Q: What is the target?

A: A transketolase C-terminal domain-containing protein from Streptomyces violaceusniger, possibly just one domain of it. The binder is a 94-residue minibinder. All structures and binding effects here come from computation, not measurement.

Q: The target sequence is: MEHGTGSDLTLIATGSMVHPALEAAAALTADGYSVGVLDMHTVKPLDETAVLKAARGSRLLMTVEEHNVLGGLGGAVAELISEHGVPVRLHRHGIRDQYSLIGPPTHLYRHYRLDAAGVETEARDLLHAGTR

The starting binder is: SSEAKEFLRFIESELDYFREVFLSKVRKRNKGDPLYYLDPDDEQDRKIIRLFRPLRKLERLVRRIEEGGELSPEDFEEALRLYLELRGAMKELQ

Folding the sequences together gives this model.
Amino acid sequence: MEHGTGSDLTLIATGSMVHPALEAAAALTADGYSVGVLDMHTVKPLDETAVLKAARGSRLLMTVEEHNVLGGLGGAVAELISEHGVPVRLHRHGIRDQYSLIGPPTHLYRHYRLDAAGVETEARDLLHAGTR
Amino acid sequence: SSEAKEFLRFIESELDYFREVFLSKVRKRNKGDPLYYLDPDDEQDRKIIRLFRPLRKLERLVRRIEEGGELSPEDFEEALRLYLELRGAMKELQ
Repeated sequence: MEHGTGSDLTLIATGSMVHPALEAAAALTADGYSVGVLDMHTVKPLDETAVLKAARGSRLLMTVEEHNVLGGLGGAVAELISEHGVPVRLHRHGIRDQYSLIGPPTHLYRHYRLDAAGVETEARDLLHAGTR
Repeated sequence: SSEAKEFLRFIESELDYFREVFLSKVRKRNKGDPLYYLDPDDEQDRKIIRLFRPLRKLERLVRRIEEGGELSPEDFEEALRLYLELRGAMKELQ
């Protein structure tokens, strides 16, 4: 009986990042990881029940957002798990640099590793490091 | 070069179509639940999972050809093999 939360990793994504996260999760699942994706419709208010359930059910959380990770989705999740004392590893994936390159959107997503391949690689690296 | 550009355009269009079918199937399956999980023990979910290795491989190959600017016979044969594998996986999904 599967409850829809990945025990190895839950990707928490919003907006245009939901589709890359779903593709990354499918690829990681093909590699034998248990990976879920939480589609956060809003950051304000955050779906706290869903996030806490994922945090308690997964050994790793990874937020995926196309905006600056400071104060966004990743920040809201970090504050919530800290406030509730949940001992889960959180990685905040997104743009850390306020400067943007000029170019086609697909090129920019590739540069910031916000395409499905970039999300998959980052998550895989974290999953390997987390087992040590 | 002209043939390579036409081939890449065709493959990219097909990849876009495969992704759209995947996302449609996943969203219908979830029926509005914000938590997505593909269960490898479920027959239908296995069909969805099965397409992503060849999809990812073909995307990497296309990207490499685009960056290198040349479509070698070896690259063409590999892309065709992956494309046909994807076509088979999509047929099983639909």

Where do they meet?

A: The binder's first two helices lie against the target helix bearing H19, L22, E23 and A26. The loop between them makes backbone hydrogen bonds to the target's V37 and D39, and the second helix reaches the target's charged R110, D115 and E120.

Q: Each mutant builds on the best design so far, and edit positions are the binder's. What about L to Q at position 23, L to I at 35 and R to W at 56?

A: Predicted binding is much weaker, with no reliable pose. Glutamine puts a polar group where leucine met the target's H19 and L22, and tryptophan cannot keep the salt bridge to E120. Either could matter.

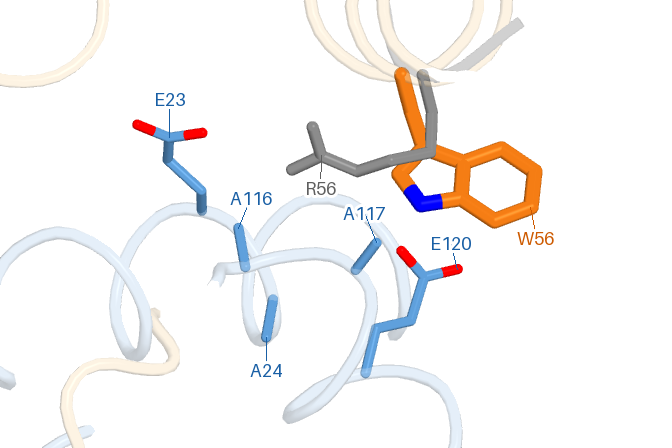
R to W at 56, overlaid on the earlier pose near target E23 and E120, with the old side chain gray, the new orange and the target blue. Dashes in these pictures mark polar contacts in a single prediction; the text goes by what most predictions agree on, which may be fewer bonds.

Q: R to F at position 19, Y to L at 37 and D to S at 39?

A: A large predicted loss, leaving the binder's placement uncertain. The arginine touched the target's E23 and the tyrosine its G4, G6 and V35. The aspartate had no lasting contact.

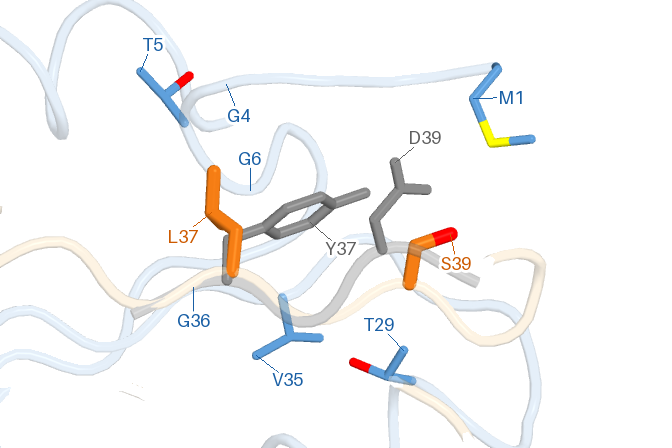
Y to L at 37 and D to S at 39, near target G4, G6 and V35.

Q: Y to E at position 37, R to Q at 53 and R to K at 63?

A: Predicted binding falls sharply, and no dependable pose emerges. Glutamate may suit the uncharged patch at target V35 poorly, though position 63's salt bridge to D115 could also be disturbed.

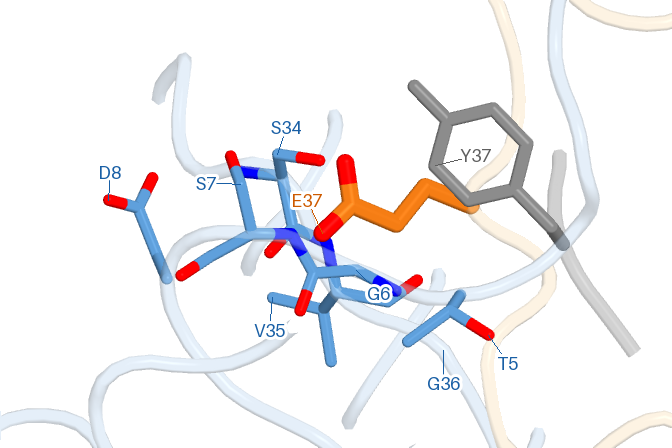
Y to E at 37, overlaid on the earlier pose near target G6 and V35.

Q: R to H at position 19, Y to S at 36 and R to L at 63?

A: Far weaker predicted binding, without a clear pose. Serine offers little to cover the target's L22, and leucine cannot pair with D115.

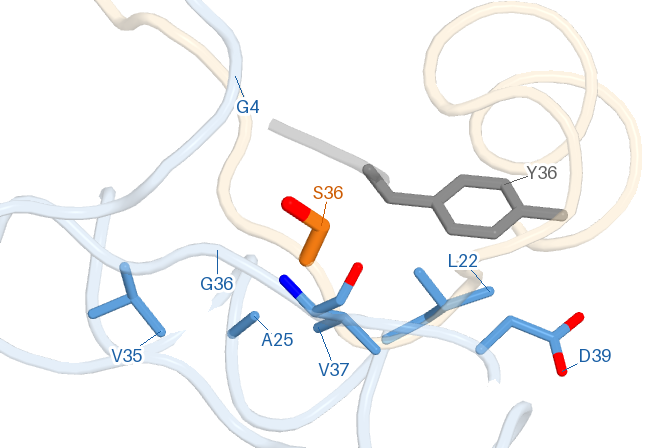
Y to S at 36, overlaid on the earlier pose near target L22 and V37.

Q: Y to Q at position 36, F to V at 52 and R to I at 63?

A: The predicted loss is large and the pose unresolved. Rings that lay against the target's L22, E23 and A26 are removed along with the charge facing D115, so the cause is unclear.

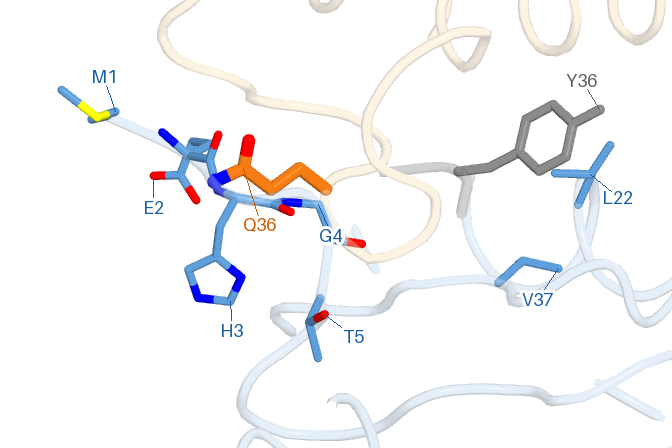
Y to Q at 36, overlaid on the earlier pose near target L22 and V37.

Q: Y to P at position 37, I to L at 49 and R to K at 56?

A: Predicted binding is much weaker, with no trustworthy placement. Proline may distort the loop where it pairs with the target's strand, and lysine may reach E120 less well than arginine.

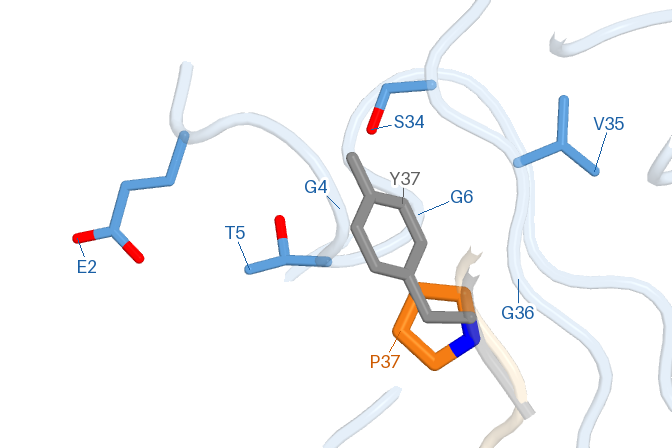
Y to P at 37, near target G4, G6 and V35.

Q: L to E at position 38?

A: A large predicted loss from one edit, and no settled pose. Leucine rested against the target's A26, a nonpolar spot where burying a charge is probably costly.

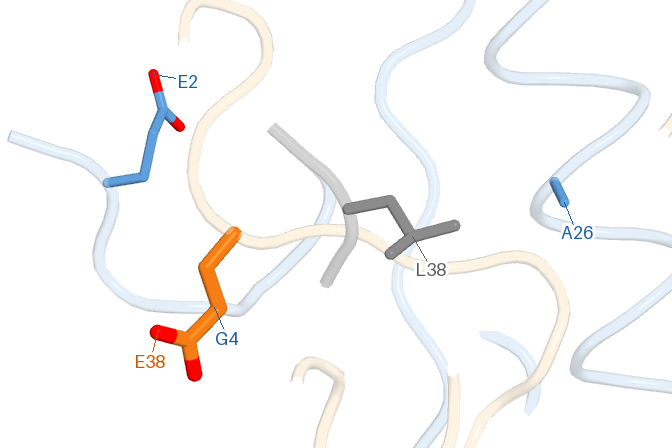
L to E at 38, overlaid on the earlier pose near target A26.

Q: I to M at position 49, R to Y at 63 and E to D at 67?

A: Predicted binding is stronger, and all three carry forward. Arginine 63 paired with the target's D115 but sat near the like-charged R110. Tyrosine hydrogen-bonds to D115 and lies against R110, which gains a salt bridge from aspartate 67. Methionine keeps target T29 but loses A30.

The pose also shifts: binder R19 forms a salt bridge to target E23, and binder L23 moves from target L22 to V18. Relieving repulsion plausibly helps, but no edit is isolated.

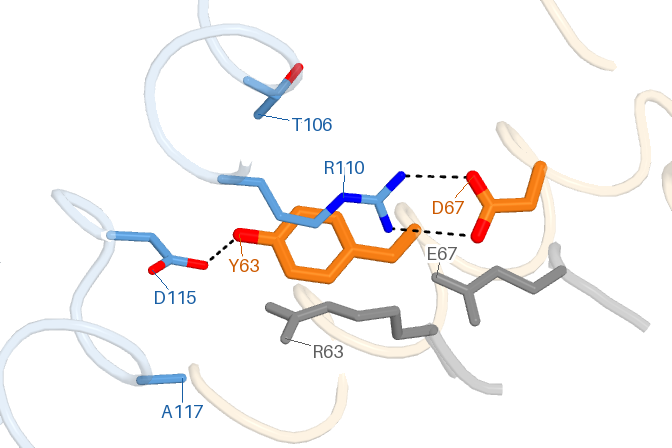
R to Y at 63 and E to D at 67, near target R110 and D115.

Q: R to L at position 56?

A: Much weaker predicted binding, with the pose in doubt. Arginine lay along the target's A116 and A117 and formed a salt bridge with E120. Leucine offers only nonpolar contact, suggesting that charge and reach matter here.

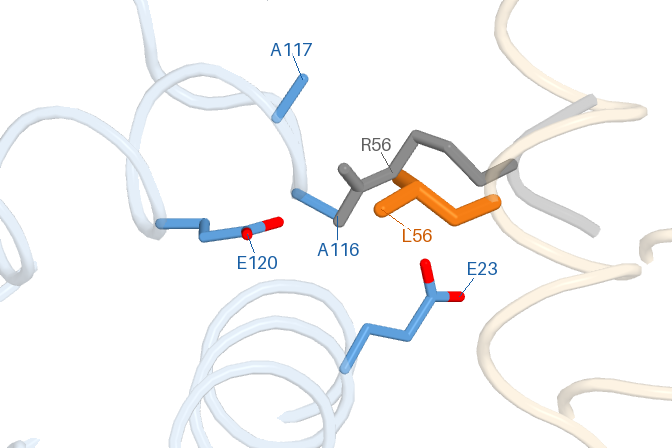
R to L at 56, near target A116, A117 and E120.

Q: R to H at position 19, F to M at 52 and E to M at 59?

A: The predicted loss is large, with no convincing pose. Methionine 59 removes a like charge near the target's D115, but the mutant also gives up arginine's salt bridge to E23 and the ring against A26.

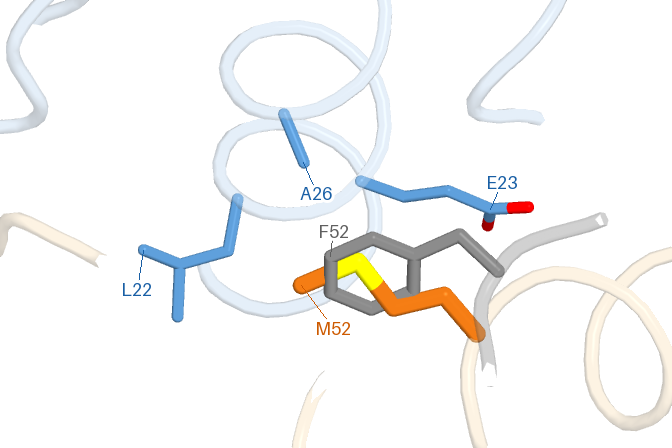
F to M at 52, near target L22, E23 and A26.

Q: L to E at position 38, R to Y at 56 and Y to F at 63?

A: Predicted binding is far weaker and the placement unreliable. Glutamate 38 already brought a loss alone, and the other edits remove the groups bonding to target E120 and D115.

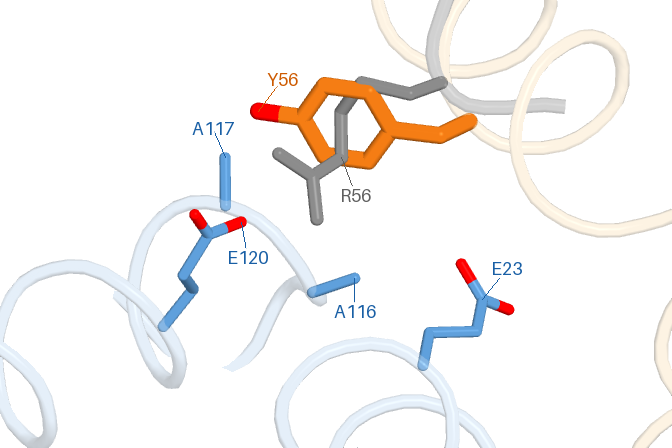
R to Y at 56, overlaid on the earlier pose near target A116 and E120.

Q: L to V at position 23, R to S at 56 and Y to D at 63?

A: A steep predicted loss, with no firm pose. Serine cannot make the salt bridge to target E120, aspartate brings negative charge toward D115, and valine may fall short of V18.

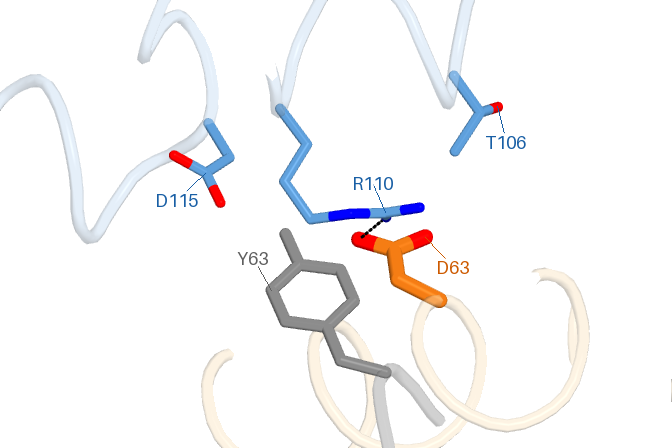
Y to D at 63, near target R110 and D115.

Q: P to K at position 34, L to E at 35 and R to L at 56?

A: Predicted binding drops heavily, and the pose is undetermined. Both loop edits put charges where nonpolar residues met the target's L38, but leucine 56 alone already gave a large loss.

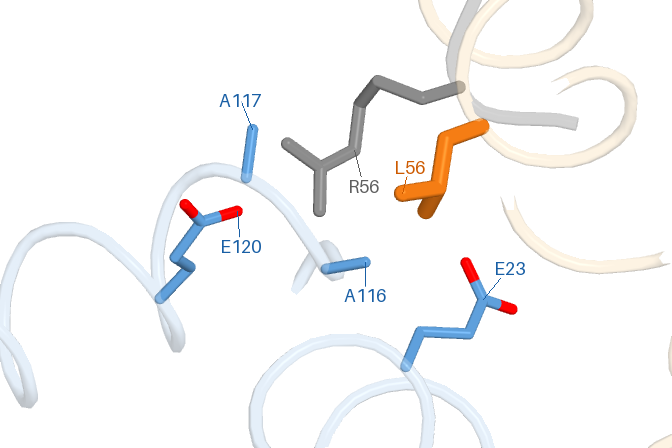
R to L at 56, overlaid on the earlier pose near target A116 and E120.

Q: Y to I at position 36?

A: A predicted gain, and the edit is kept. Isoleucine retains the contact with target L22 and the backbone hydrogen bond to V37, while giving up tyrosine's hydrogen bond to D39. Lost contacts don't explain a gain; perhaps a beta-branched residue favors the extended backbone that strand pairing needs.

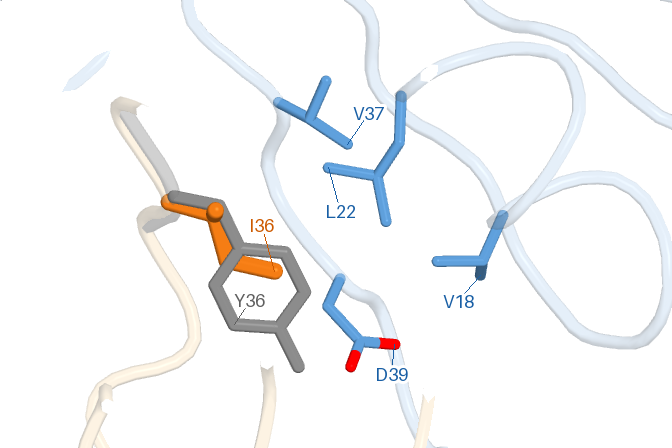
Y to I at 36, near target L22, V37 and D39.

Q: K to A at position 25, Y to V at 37 and R to K at 53?

A: Predicted binding is stronger, so these join the best design so far. Valine touches the target's G4 and T5, where tyrosine touched T5 and V35, and binder M49 picks up target A30. Positions 25 and 53 have no lasting contact before or after. Valine may suit the extended loop, but the credit cannot be divided.

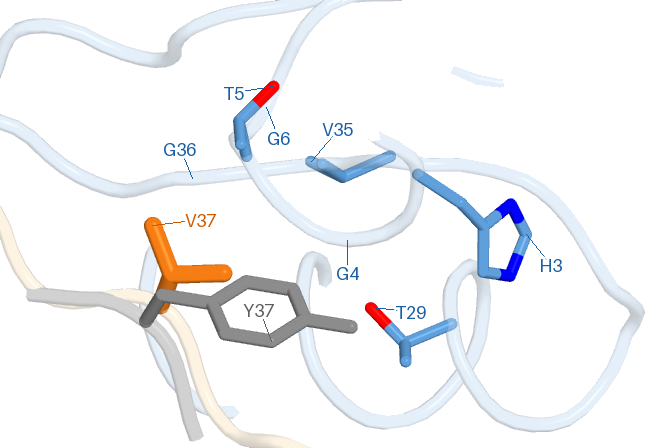
Y to V at 37, near target G4, T5 and V35.

Q: L to K at position 38?

A: Far weaker predicted binding, and no credible pose. Leucine lies against the target's L22 in the best design so far. With glutamate also losing here, this spot appears to reject either charge.

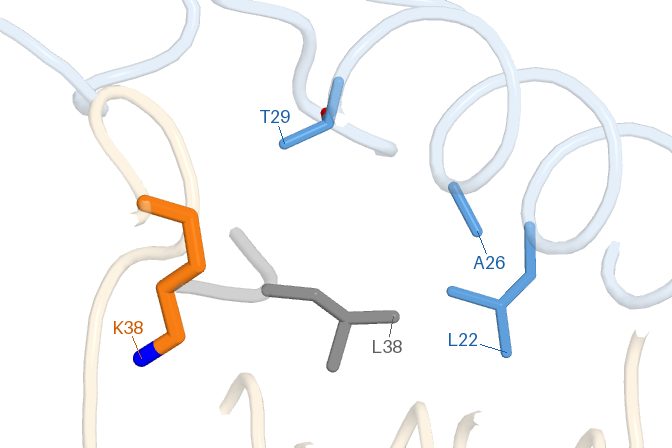
L to K at 38, overlaid on the earlier pose near target L22 and A26.

Q: L to I at position 23?

A: Predicted binding is weaker. Isoleucine keeps the target's V18 and adds H19, but binder M49 loses target T29 and A30. The different branching may nudge the binder, trading a local contact for distant ones.

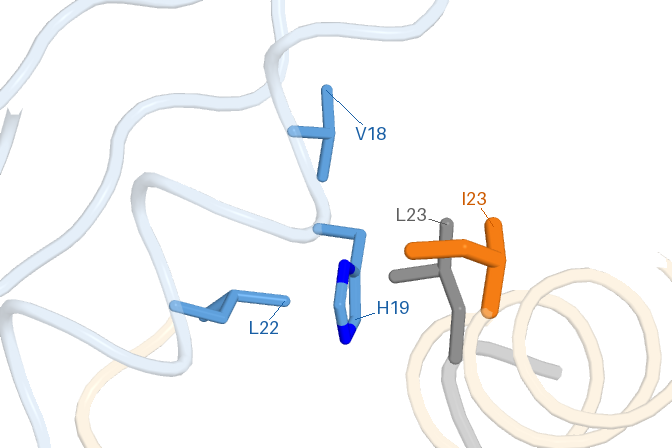
L to I at 23, near target V18, H19 and L22.

Q: L to I at position 23, L to H at 35 and L to I at 55?

A: A large predicted loss, with the pose uncertain. Leucine 35 only grazed the target around T5 and L38, and leucine 55 around H19 and E23. Those faint contacts don't explain why the loss exceeds that of isoleucine 23 alone.

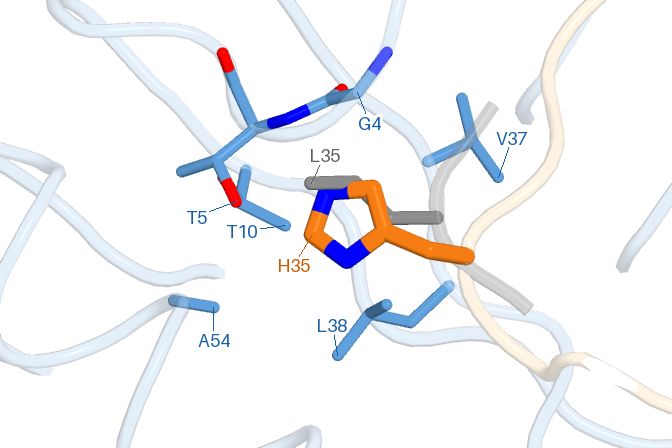
L to H at 35, near target T5, T10, V37 and L38.

Q: R to Y at position 27, L to F at 38 and F to A at 52?

A: Predicted binding is much weaker. Tyrosine touches target L22 but trades the salt bridge to D39 for a hydrogen bond. Phenylalanine 38 meets target A25, A26 and T29 instead of L22. Alanine reaches A26 and A27, abandoning H19, L22 and E23. Binder F22 and L23 gain contacts, while R56 loses target A116. Removing the central ring may be costly, though it is not isolated.

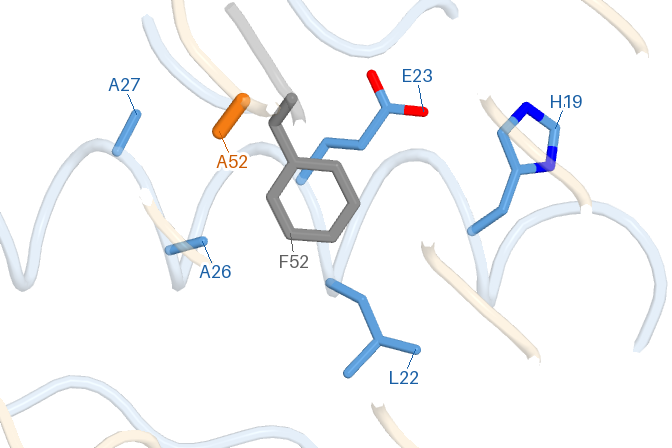
F to A at 52, near target H19, L22, E23 and A26.

Q: Which design is best overall?

A: The one carrying A25, I36, V37, M49, K53, Y63 and D67. Its predicted binding is much stronger than the start's, and its modelled interface is confident.

Its sequence is: SSEAKEFLRFIESELDYFREVFLSAVRKRNKGDPLIVLDPDDEQDRKIMRLFKPLRKLERLVYRIEDGGELSPEDFEEALRLYLELRGAMKELQ

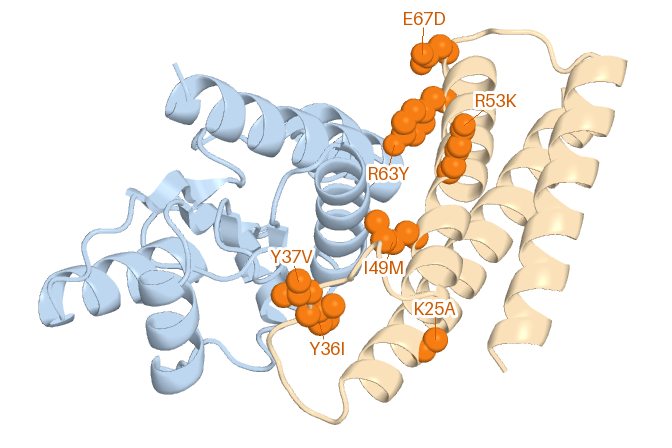
The final complex, with the target pale blue, the binder pale orange and changed side chains as orange spheres.

Q: What does this target want from a binder?

A: The predictions favor nonpolar cover for the target helix running from V18 to A30, supplied by binder L23, V26, L38, M49 and F52. They favor a loop whose backbone, at positions 34 and 36, pairs with the target's strand, with isoleucine preferred to tyrosine at 36.

Around that core, they favor complementary charges: binder R56 against target E23 and E120, R27 against D39, and D67 against R110, with neutral Y63 between target R110 and D115. Support for positions 27, 37, 49, 52, 63 and 67 comes only from contacts and combined edits.

The clearest things to avoid, each a predicted loss alone, are a charge at binder position 38, leucine in place of arginine at 56 and, less severely, isoleucine at 23.